Design review of a minibinder against a Prevotellaceae DUF3575 domain-containing protein

The surface that the binder covered on this DUF3575 domain-containing protein from Prevotellaceae was largely hydrophobic. It ran across strands bearing aliphatic and aromatic side chains, a short methionine-rich helix and neighbouring loops, with a few polar and basic residues among them. The binder, 64 residues long, lay against it with two helices and the loop between them.

Target sequence: MKKIFLILVMTLGVFVSRAQQISVNTDVTMLMMQIYNAGAEMTIGNRSTLGLSVLGTKNPYIKKDMKLVAIQPEYRYYFGGRPLYHHFVGLGLLAADYNFVQKGKRYDGYALGAGLTFGYVFALTNNLNVDLHAGFGLVRTSYTKTYLDGSAIYVNGTTRPTEAGFVGMRLIPTKIGVSLSYTLW

Starting binder sequence: GLKEIKGFVEAQLKVVQAVLKFAKEDPDYDPNDVAVGWLEMQIEGFKRLIKILEALEAAEEAHN

This is the structural model for those sequences.
């Protein structure tokens, strides 16, 4: 177990030391929803990057009684001849864990997905970029539903603390918005 | 500049609104669907971002 951790740390160190550019970013669209997020993107080739975003929220003011944690790794290919520059297409993954209340029911579940992202990156300053992106993907969800108000649960006089949730494949916007990106390197 | 960013955000808002419209026209539409809730949050987030971009444009014009 410790050997696996050391290999992962050394592998990450090798990738970071060989990257030509590293940028850090935040999606301001998600910040407007009080979904706090941060990501990093590093060049892995002349036109390609590998990125990872993490995000989370607890009781955002737009939708109270909600918790969400997610990660989104992404590979991007930039058409403009260099990475972090102009048009790109990306292949992204999504893993999320969520808990929210809606209309007297608590939904506790997870989502797994994969999709394509398209976008455009342009500079505001020497190191600060705007990253416009829109992505759609297929997402599978699974949850448990707990009735909180009892009206549906007690129709037959039976208390039901939870029900098995639905599992399905949905095509949704997995990554759509605007990010600010700062090139460290 | 700011006008270009706002234009892209407005286009993104229209896309999400169209997706929500298609979902509502589905005979099996469920307003309690997690995906519907997520789309509605995204729309609100874009609207707030547009308001901020408009305020930044106004501040930039006042500075000049």
């Amino acid at each position: 177990m410790k050997k696996i951790f050391l290999i992962l740390v050394m592998t990450l160190g090798v990738f970071v030391s060989r990257a030509q550019q590293i940028s850090v970013n935040t999606d301001v669209t998600m910040l407007m929803m009080q979904i706090y997020n941060a990501g990093a993107e590093m060049t892995i080739g002349n036109r390609s990057t590998l990125g990872l975003s993490v995000l989370g929220t607890k009781n955002p003011y737009i939708k109270k009684d909600m918790k969400l944690v997610a990660i989104q790794p992404e590979y991007r290919y930039y058409f403009g001849g260099r990475p972090l520059y102009h048009h790109f297409v990306g292949l992204g993954l999504l893993a999320a864990d969520y808990n929210f209340v809606q209309k007297g029911k608590r939904y506790d579940g997870y989502a797994l997905g994969a999709g394509l992202t398209f976008g455009y990156v342009f500079a505001l300053t020497n190191n600060l970029n705007v990253d416009l992106h829109a992505g759609f993907g297929l997402v599978r969800t699974s949850y448990t539903k707990t009735y909180l108000d009892g009206s549906a649960i007690y129709v037959n006089g039976t208390t039901r603390p939870t029900e098995a949730g639905f599992v399905g494949m949905r095509l949704i916007p997995t990554k759509i918005g605007v990010s600010l990106s700062y090139t460290l390197w | 500049g700011l006008k270009e960013i706002k234009g892209f955000v407005e286009a993104q808002l229209k896309v999400v609104q169209a997706v929500l419209k298609f979902a509502k026209e589905d005979p099996d539409y469920d307003p309690n669907d997690v995906a519907v809730g997520w789309l509605e949050m995204q729309i609100e987030g874009f609207k707030r971002l547009i308001k901020i971009l408009e305020a930044l444009e106004a501040a930039e014009e006042a500075h000049n």

All structures and binding effects described here were computed rather than measured, and could be mistaken. Each variant was made from the best design so far, the incumbent, and compared with it.

With binder Gln12 to Arg and Val16 to Met, predicted binding weakened. Both positions lay on the first helix, against target Ile176, and Gln12 had also hydrogen bonded to the backbone of target His133 and Gly177. The variant could not be placed reliably on the target, so its contacts were unknown. Longer side chains may have been hard to fit so near the target backbone, but neither mutation was tested alone.

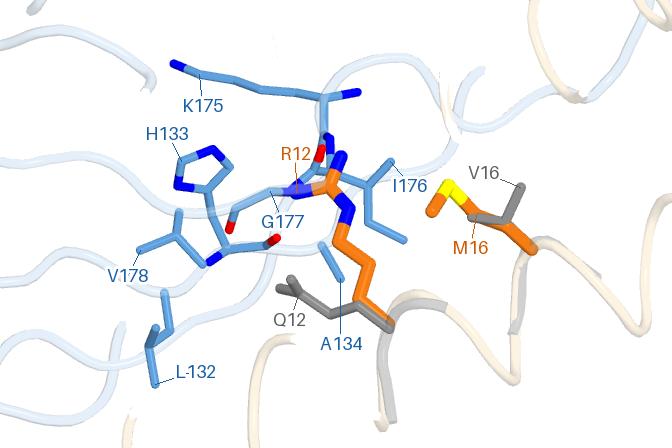
Gln12 to Arg and Val16 to Met, laid onto the incumbent's pose, with old side chains gray, new ones orange and target residues, including His133, Ile176 and Gly177, blue. In every panel, a dashed line is a polar contact in that particular model; the description keeps to bonds found in a majority of the models.

For Gly45 to Leu, on the binder's second helix, the computed binding outlook was negative. The glycine had only grazed target Thr29, Met32 and Met33, and the leucine variant gave no trustworthy model of the complex. Having no side chain, glycine may have let the binder's helix approach the target's short helix more closely than leucine could.

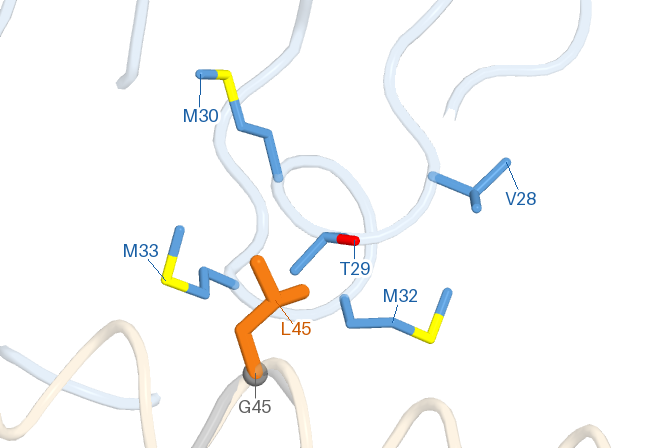
Gly45 to Leu, laid onto the incumbent's pose, beside target Thr29, Met32 and Met33.

Against the target, the Arg48 to Trp variant was predicted to perform worse than the incumbent. This arginine on the second helix had rested against target Met32 and Tyr61, hydrogen bonding to the tyrosine and to the methionine's backbone. The variant's placement was uncertain. A broad, rigid indole might have fitted poorly where a flexible chain had lain.

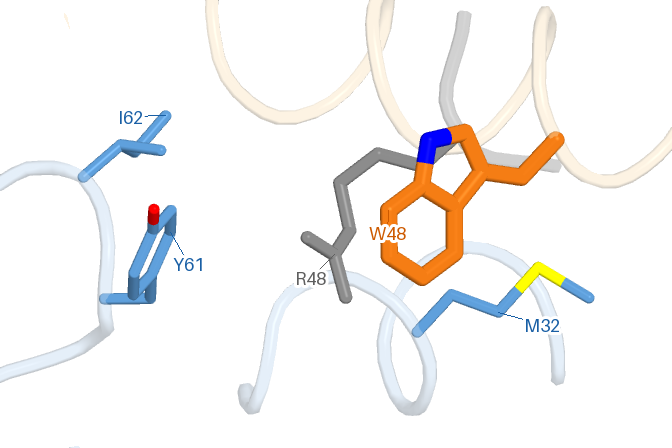
Arg48 to Trp, with target Met32, Tyr61 and Ile62.

The modelled interaction between the target and the variant carrying Phe46 to Trp and Leu49 to Met suffered. On the second helix, Phe46 had touched target Thr29, Ile176 and Gly177, while Leu49 had touched target Val28, Thr29, Met32 and Val178. No dependable arrangement emerged for the new pair. Both replacements were hydrophobic, which suggested a problem of size or shape at one or both sites. The starting design remained the incumbent.

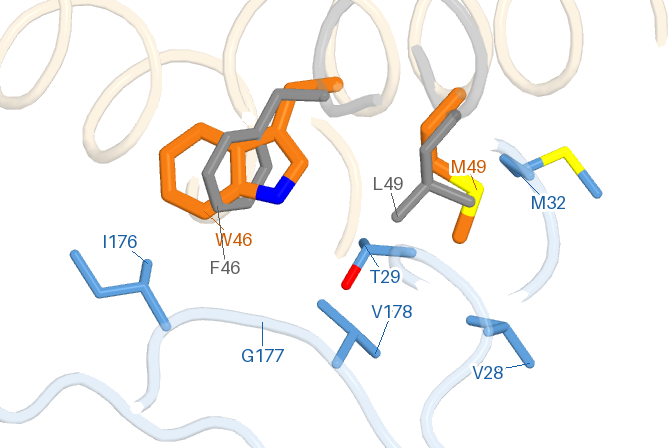
Phe46 to Trp and Leu49 to Met, with target Val28, Thr29, Met32 and Ile176.

With Gly37 to Ile, predicted binding improved greatly. The glycine, early in the second helix, had made no consistent contact, whereas isoleucine reached target Lys63, Met66 and Phe100. Binder Asn32, in the loop, also came to lie against target Tyr107 and hydrogen bond to it. The branched side chain probably filled an empty hydrophobic space, and replacing glycine may have steadied the helix too. This variant became the incumbent.

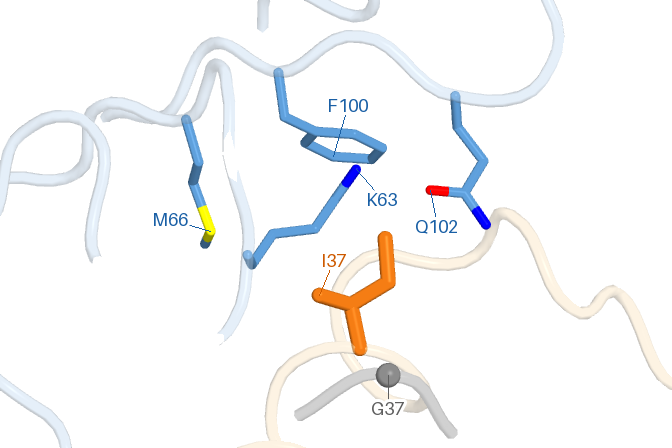
Gly37 to Ile, with target Lys63, Met66 and Phe100.

The computed outlook for Gly45 to Tyr was strongly negative. Tyrosine pressed against target Thr29 and Met33, which glycine had merely brushed. On the binder's other helix, Gln12 gained target Ala134 but lost its contact and hydrogen bond with target Gly177, and binder Val16 left target Ile176. These distant changes suggested that the ring had shifted the whole binder, consistent with the leucine result at this position.

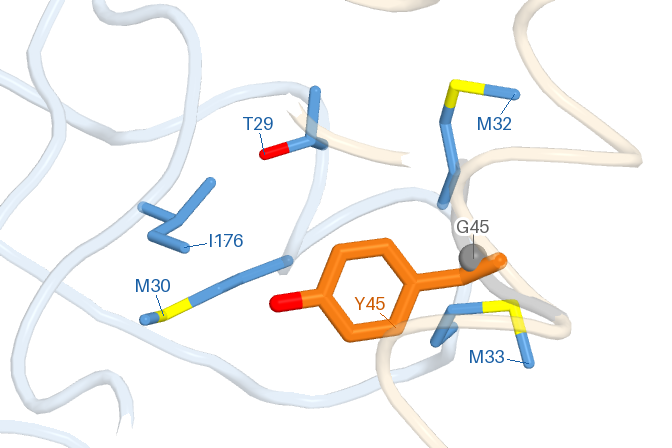
Gly45 to Tyr, with target Thr29, Met32, Met33 and Ile176.

Against the target, the Arg48 to Pro variant was predicted to perform on par with the incumbent. Proline kept the contact with target Met32 but gave up the packing and hydrogen bond to target Tyr61, which therefore seemed dispensable. Proline usually disturbs a helix, and the contacts did not explain why it was tolerated here. The mutation was not kept.

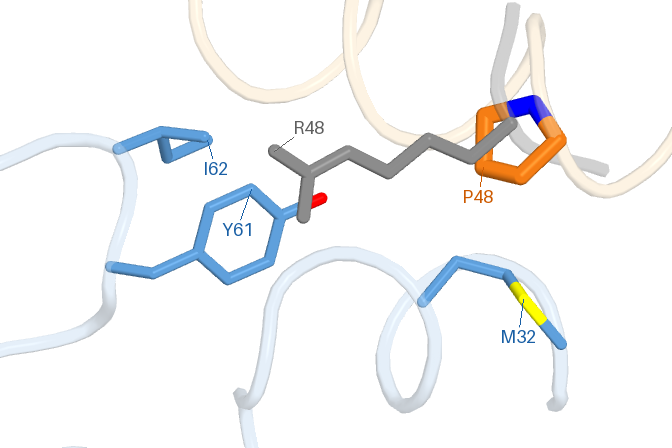
Arg48 to Pro, with target Met32, Tyr61 and Ile62.

The modelled interaction between the target and the variant carrying Phe46 to Leu and Leu49 to Thr benefited. Leu46 still met target Thr29 and Ile176, though no longer Gly177. Thr49 exchanged packing against target Val28 and Thr29 for a hydrogen bond to Thr29. Elsewhere, binder Trp38 gained a hydrogen bond to the backbone of target Pro173, and binder Ile5 and Gln42 reached target Leu132 and Ile176, respectively. Some contacts lapsed, including that of binder Val16 with target Ile176. Smaller side chains may have let the second helix settle better, although the credit could not be divided. Both mutations were carried forward.

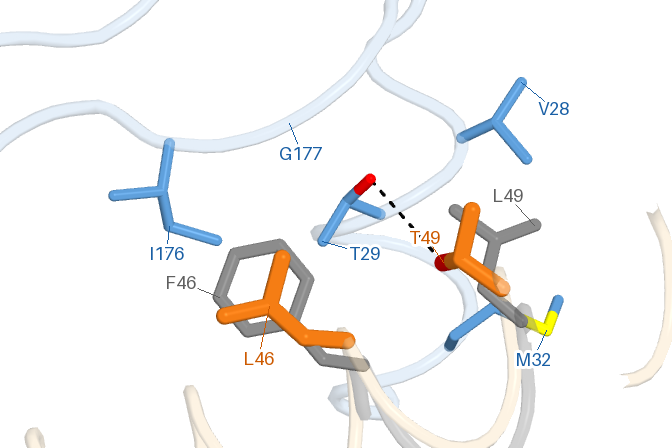
Phe46 to Leu and Leu49 to Thr, with target Val28, Thr29, Ile176 and Gly177.

With Arg48 to Leu, predicted binding held steady. In this incumbent the arginine touched only target Met32, and leucine did the same, so a nonpolar chain appeared sufficient. The first helix gained contacts, including binder Val16 with target Ile176, while the second lost some, including binder Trp38 with target Ile35. Arginine was retained.

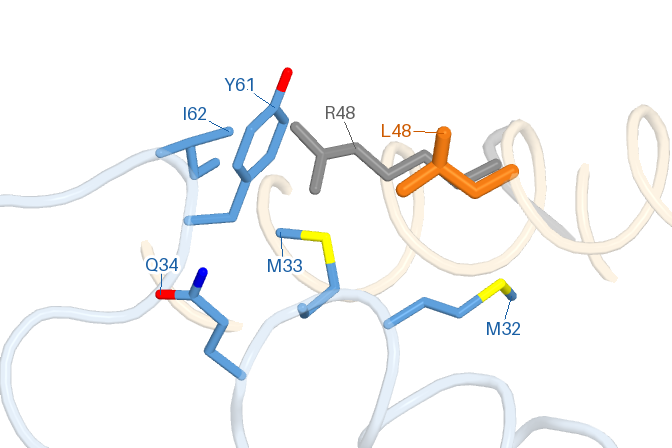
Arg48 to Leu, with target Met32, Tyr61 and Ile62.

For Glu44 to Phe together with Leu46 to Ser, the computed outlook was neutral. Glu44, on the second helix, had touched only target Ile62, and phenylalanine extended this to target Met33 and Tyr61. Serine scarcely reached target Thr29 and Ile176, where leucine had rested. A hydrophobic gain may have offset a hydrophobic loss, or neither may have mattered much. The incumbent stood.

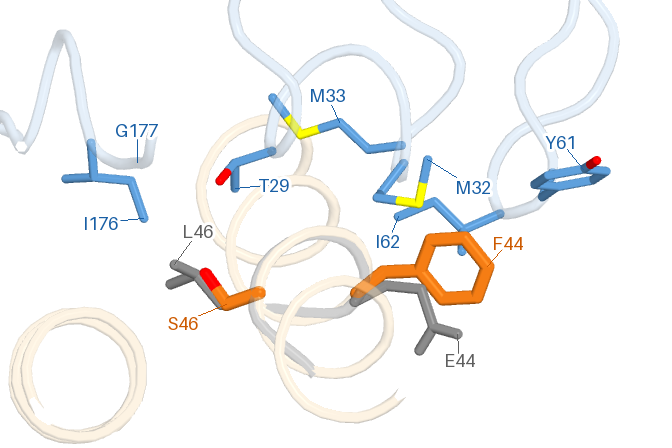
Glu44 to Phe and Leu46 to Ser, with target Thr29, Met33, Tyr61, Ile62 and Ile176.

Against the target, the Ile5 to Trp variant was predicted to do worse than the incumbent. Near the start of the first helix, isoleucine had lain on target Phe122 and Leu132. Tryptophan kept both and added target Leu124 and Val130, while binder Met41 and Glu44 picked up target Pro60 and Met33, respectively. The contacts did not account for the decline, a reminder that a wider footprint need not mean a better fit.

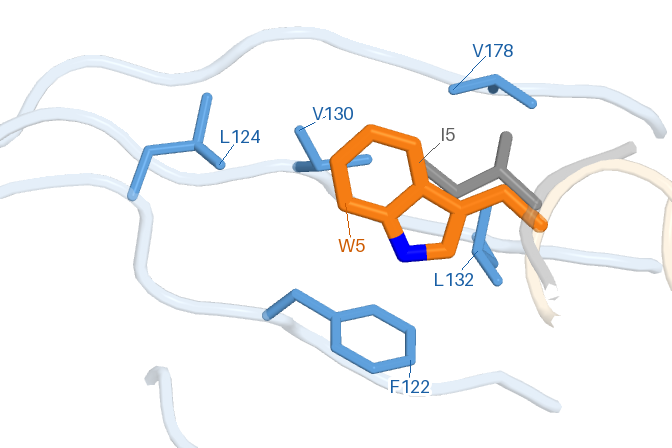
Ile5 to Trp, with target Phe122, Leu124, Val130 and Leu132.

The modelled interaction between the target and the Glu44 to Asp variant was essentially unaffected. The shorter acid kept both the charge and the contact with target Ile62. Binder Met41 gained target Pro60, and the hydrogen bond from binder Thr49 to target Thr29 disappeared at no evident net cost. The mutation was not adopted.

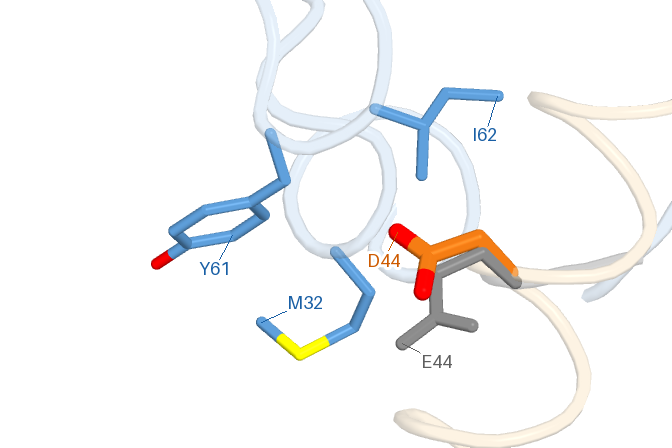
Glu44 to Asp, with target Met32, Tyr61 and Ile62.

With Gln12 to Ala and Glu44 to Lys, predicted binding improved. Alanine stayed against target Ile176 but gave up target Ala134 and the hydrogen bonds to the backbone of target His133 and Gly177. Lysine kept the contact with target Ile62 and added a hydrogen bond to its backbone. Binder Ile5, Phe8 and Val16 gained target Val130, Gly177 and Ile176, respectively, while binder Gln42 and Leu46 left Ile176 and binder Thr49 lost its hydrogen bond. Alanine, small and favourable to helices, may have seated the first helix more closely, and lysine can donate to a backbone carbonyl as glutamate cannot. Neither effect was isolated, and both mutations entered the incumbent.

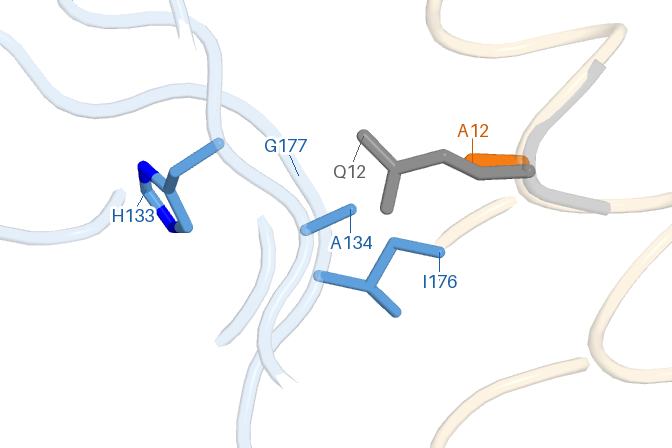
Gln12 to Ala, with target His133, Ala134, Ile176 and Gly177.

The computed outlook for Gly45 to Glu was negative. Glutamate made fuller contact with target Thr29, Met32 and Met33 than glycine had, and the first helix again changed partners. Binder Ile5 lost target Val130 and Val178, binder Phe8 traded target Gly177 for Ala134, and binder Val16 and Val19 gained contacts. Aliphatic, aromatic and acidic replacements had now all fallen behind glycine, which pointed to lack of room as the common cause.

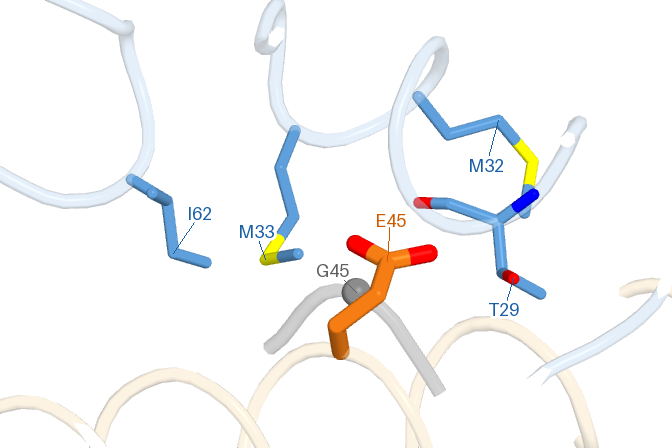
Gly45 to Glu, with target Thr29, Met32 and Met33.

Against the target, the variant carrying Phe8 to Leu and Ile37 to Phe was predicted to perform far worse than the incumbent. Leu8 retained target Leu132 but lost His133 and Gly177. Phe37 retained target Lys63 but exchanged Phe100 for Met66. Binder Ile5 also came away from target Val130, Leu132 and Val178, although binder Leu46 and Thr49 recovered earlier contacts. Loosening of the first helix, a poor fit for the ring at position 37, or both could have been responsible.

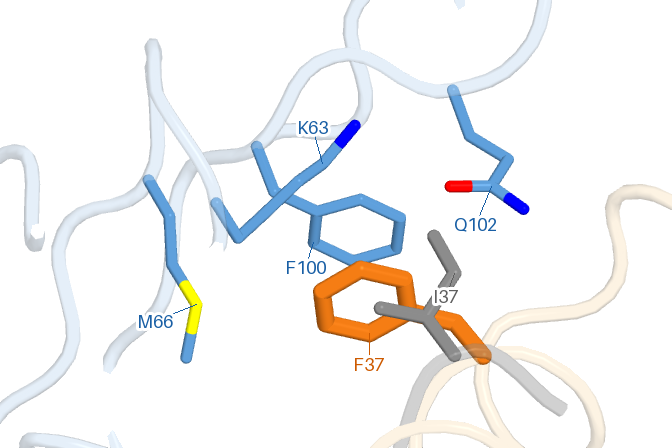
Ile37 to Phe, with target Lys63, Met66 and Phe100.

The modelled interaction between the target and the Lys44 to Val variant was little changed. Valine lay against target Ile62 without lysine's hydrogen bond to the backbone, and binder Thr49 regained its bond to target Thr29. Neither lysine's charge nor its hydrogen bond therefore appeared essential, though it stayed in the incumbent.

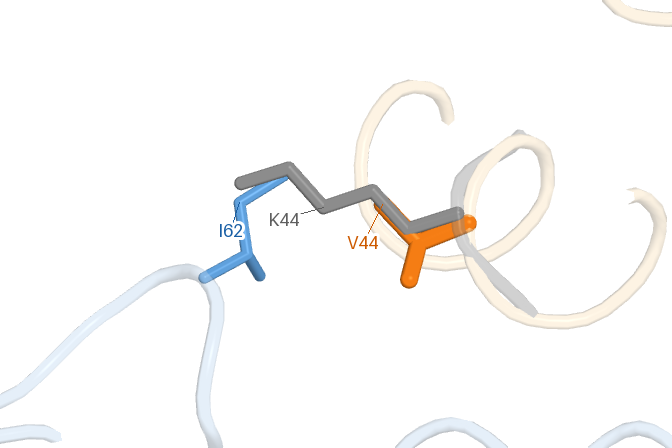
Lys44 to Val, with target Ile62.

With Phe8 to Trp and Val19 to Tyr, both on the first helix, predicted binding held steady. Tryptophan kept phenylalanine's contacts, added target Phe118 and Gly119, and hydrogen bonded to the backbone of target His133 and Gly177. Tyrosine lay against target Phe136, Ile172 and Pro173, where valine had only skimmed Pro173. The surface seemed to accommodate these larger rings, but the contacts did not show why they brought no advantage. Neither was carried forward.

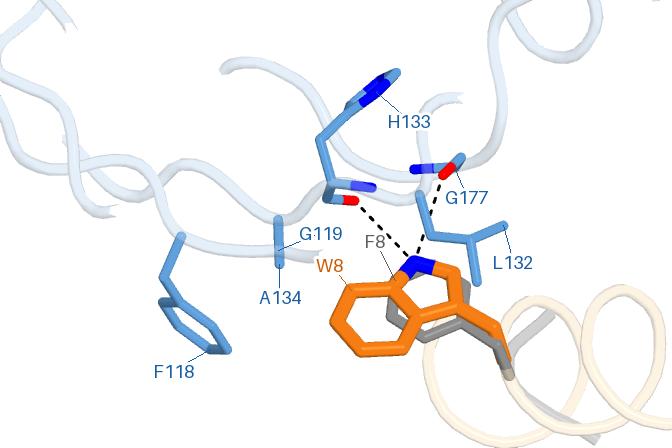
Phe8 to Trp, with target Phe118, Gly119, Leu132, His133 and Gly177.

The best design overall combined Gln12 to Ala, Gly37 to Ile, Glu44 to Lys, Phe46 to Leu and Leu49 to Thr. It was predicted to bind far better than the starting design, and its interface was modelled with confidence.

Final binder sequence: GLKEIKGFVEAALKVVQAVLKFAKEDPDYDPNDVAVIWLEMQIKGLKRTIKILEALEAAEEAHN

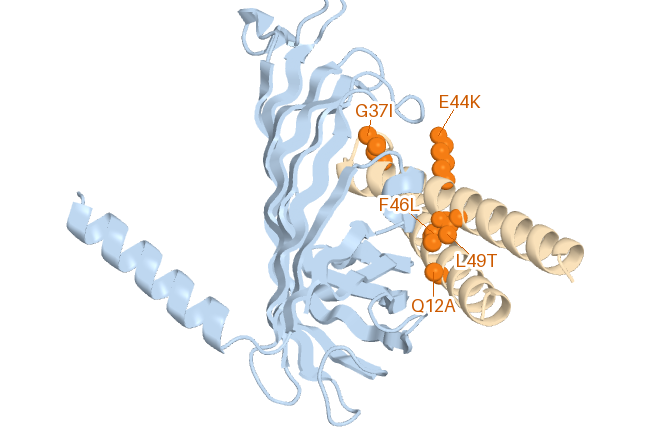
The whole final complex, with the target pale blue, the binder pale orange and the side chains that differ from the start as orange spheres.

On the binder's first helix, the predictions favored a hydrophobic face against the target's strands: isoleucine at position 5 by target Phe122, Val130 and Leu132, an aromatic ring at 8 by target Leu132 and Gly177, and small nonpolar residues at 12 and 16 over target Ile176. The evidence for positions 8, 12 and 16 came only from paired mutations.

On the second helix, the clearest preferences were isoleucine at 37, against target Lys63 and Phe100, and glycine at 45, facing the target's short helix. Leucine at 46 and threonine at 49 were favored as a pair. Positions 44 and 48 accepted varied side chains, with all the tolerated ones touching target Ile62 and Met32, respectively. Other parts of the final interface were never varied, so their requirements remained untested. These included binder Asn32 with target Tyr107, the salt bridge from binder Asp33 to target Arg170, hydrophobic packing by binder Val34 and Met41, and hydrogen bonds from binder Trp38 and Gln42 to the backbone of target Pro173.

The predictions weighed against every side chain tried at binder position 45 and against tryptophan at 5 or 48. They also disfavored the binder pairs Arg12 with Met16, Trp46 with Met49, and Leu8 with Phe37. Overall, they favored hydrophobic side chains sized to the available space, with small residues where the binder's helices ran close to the target.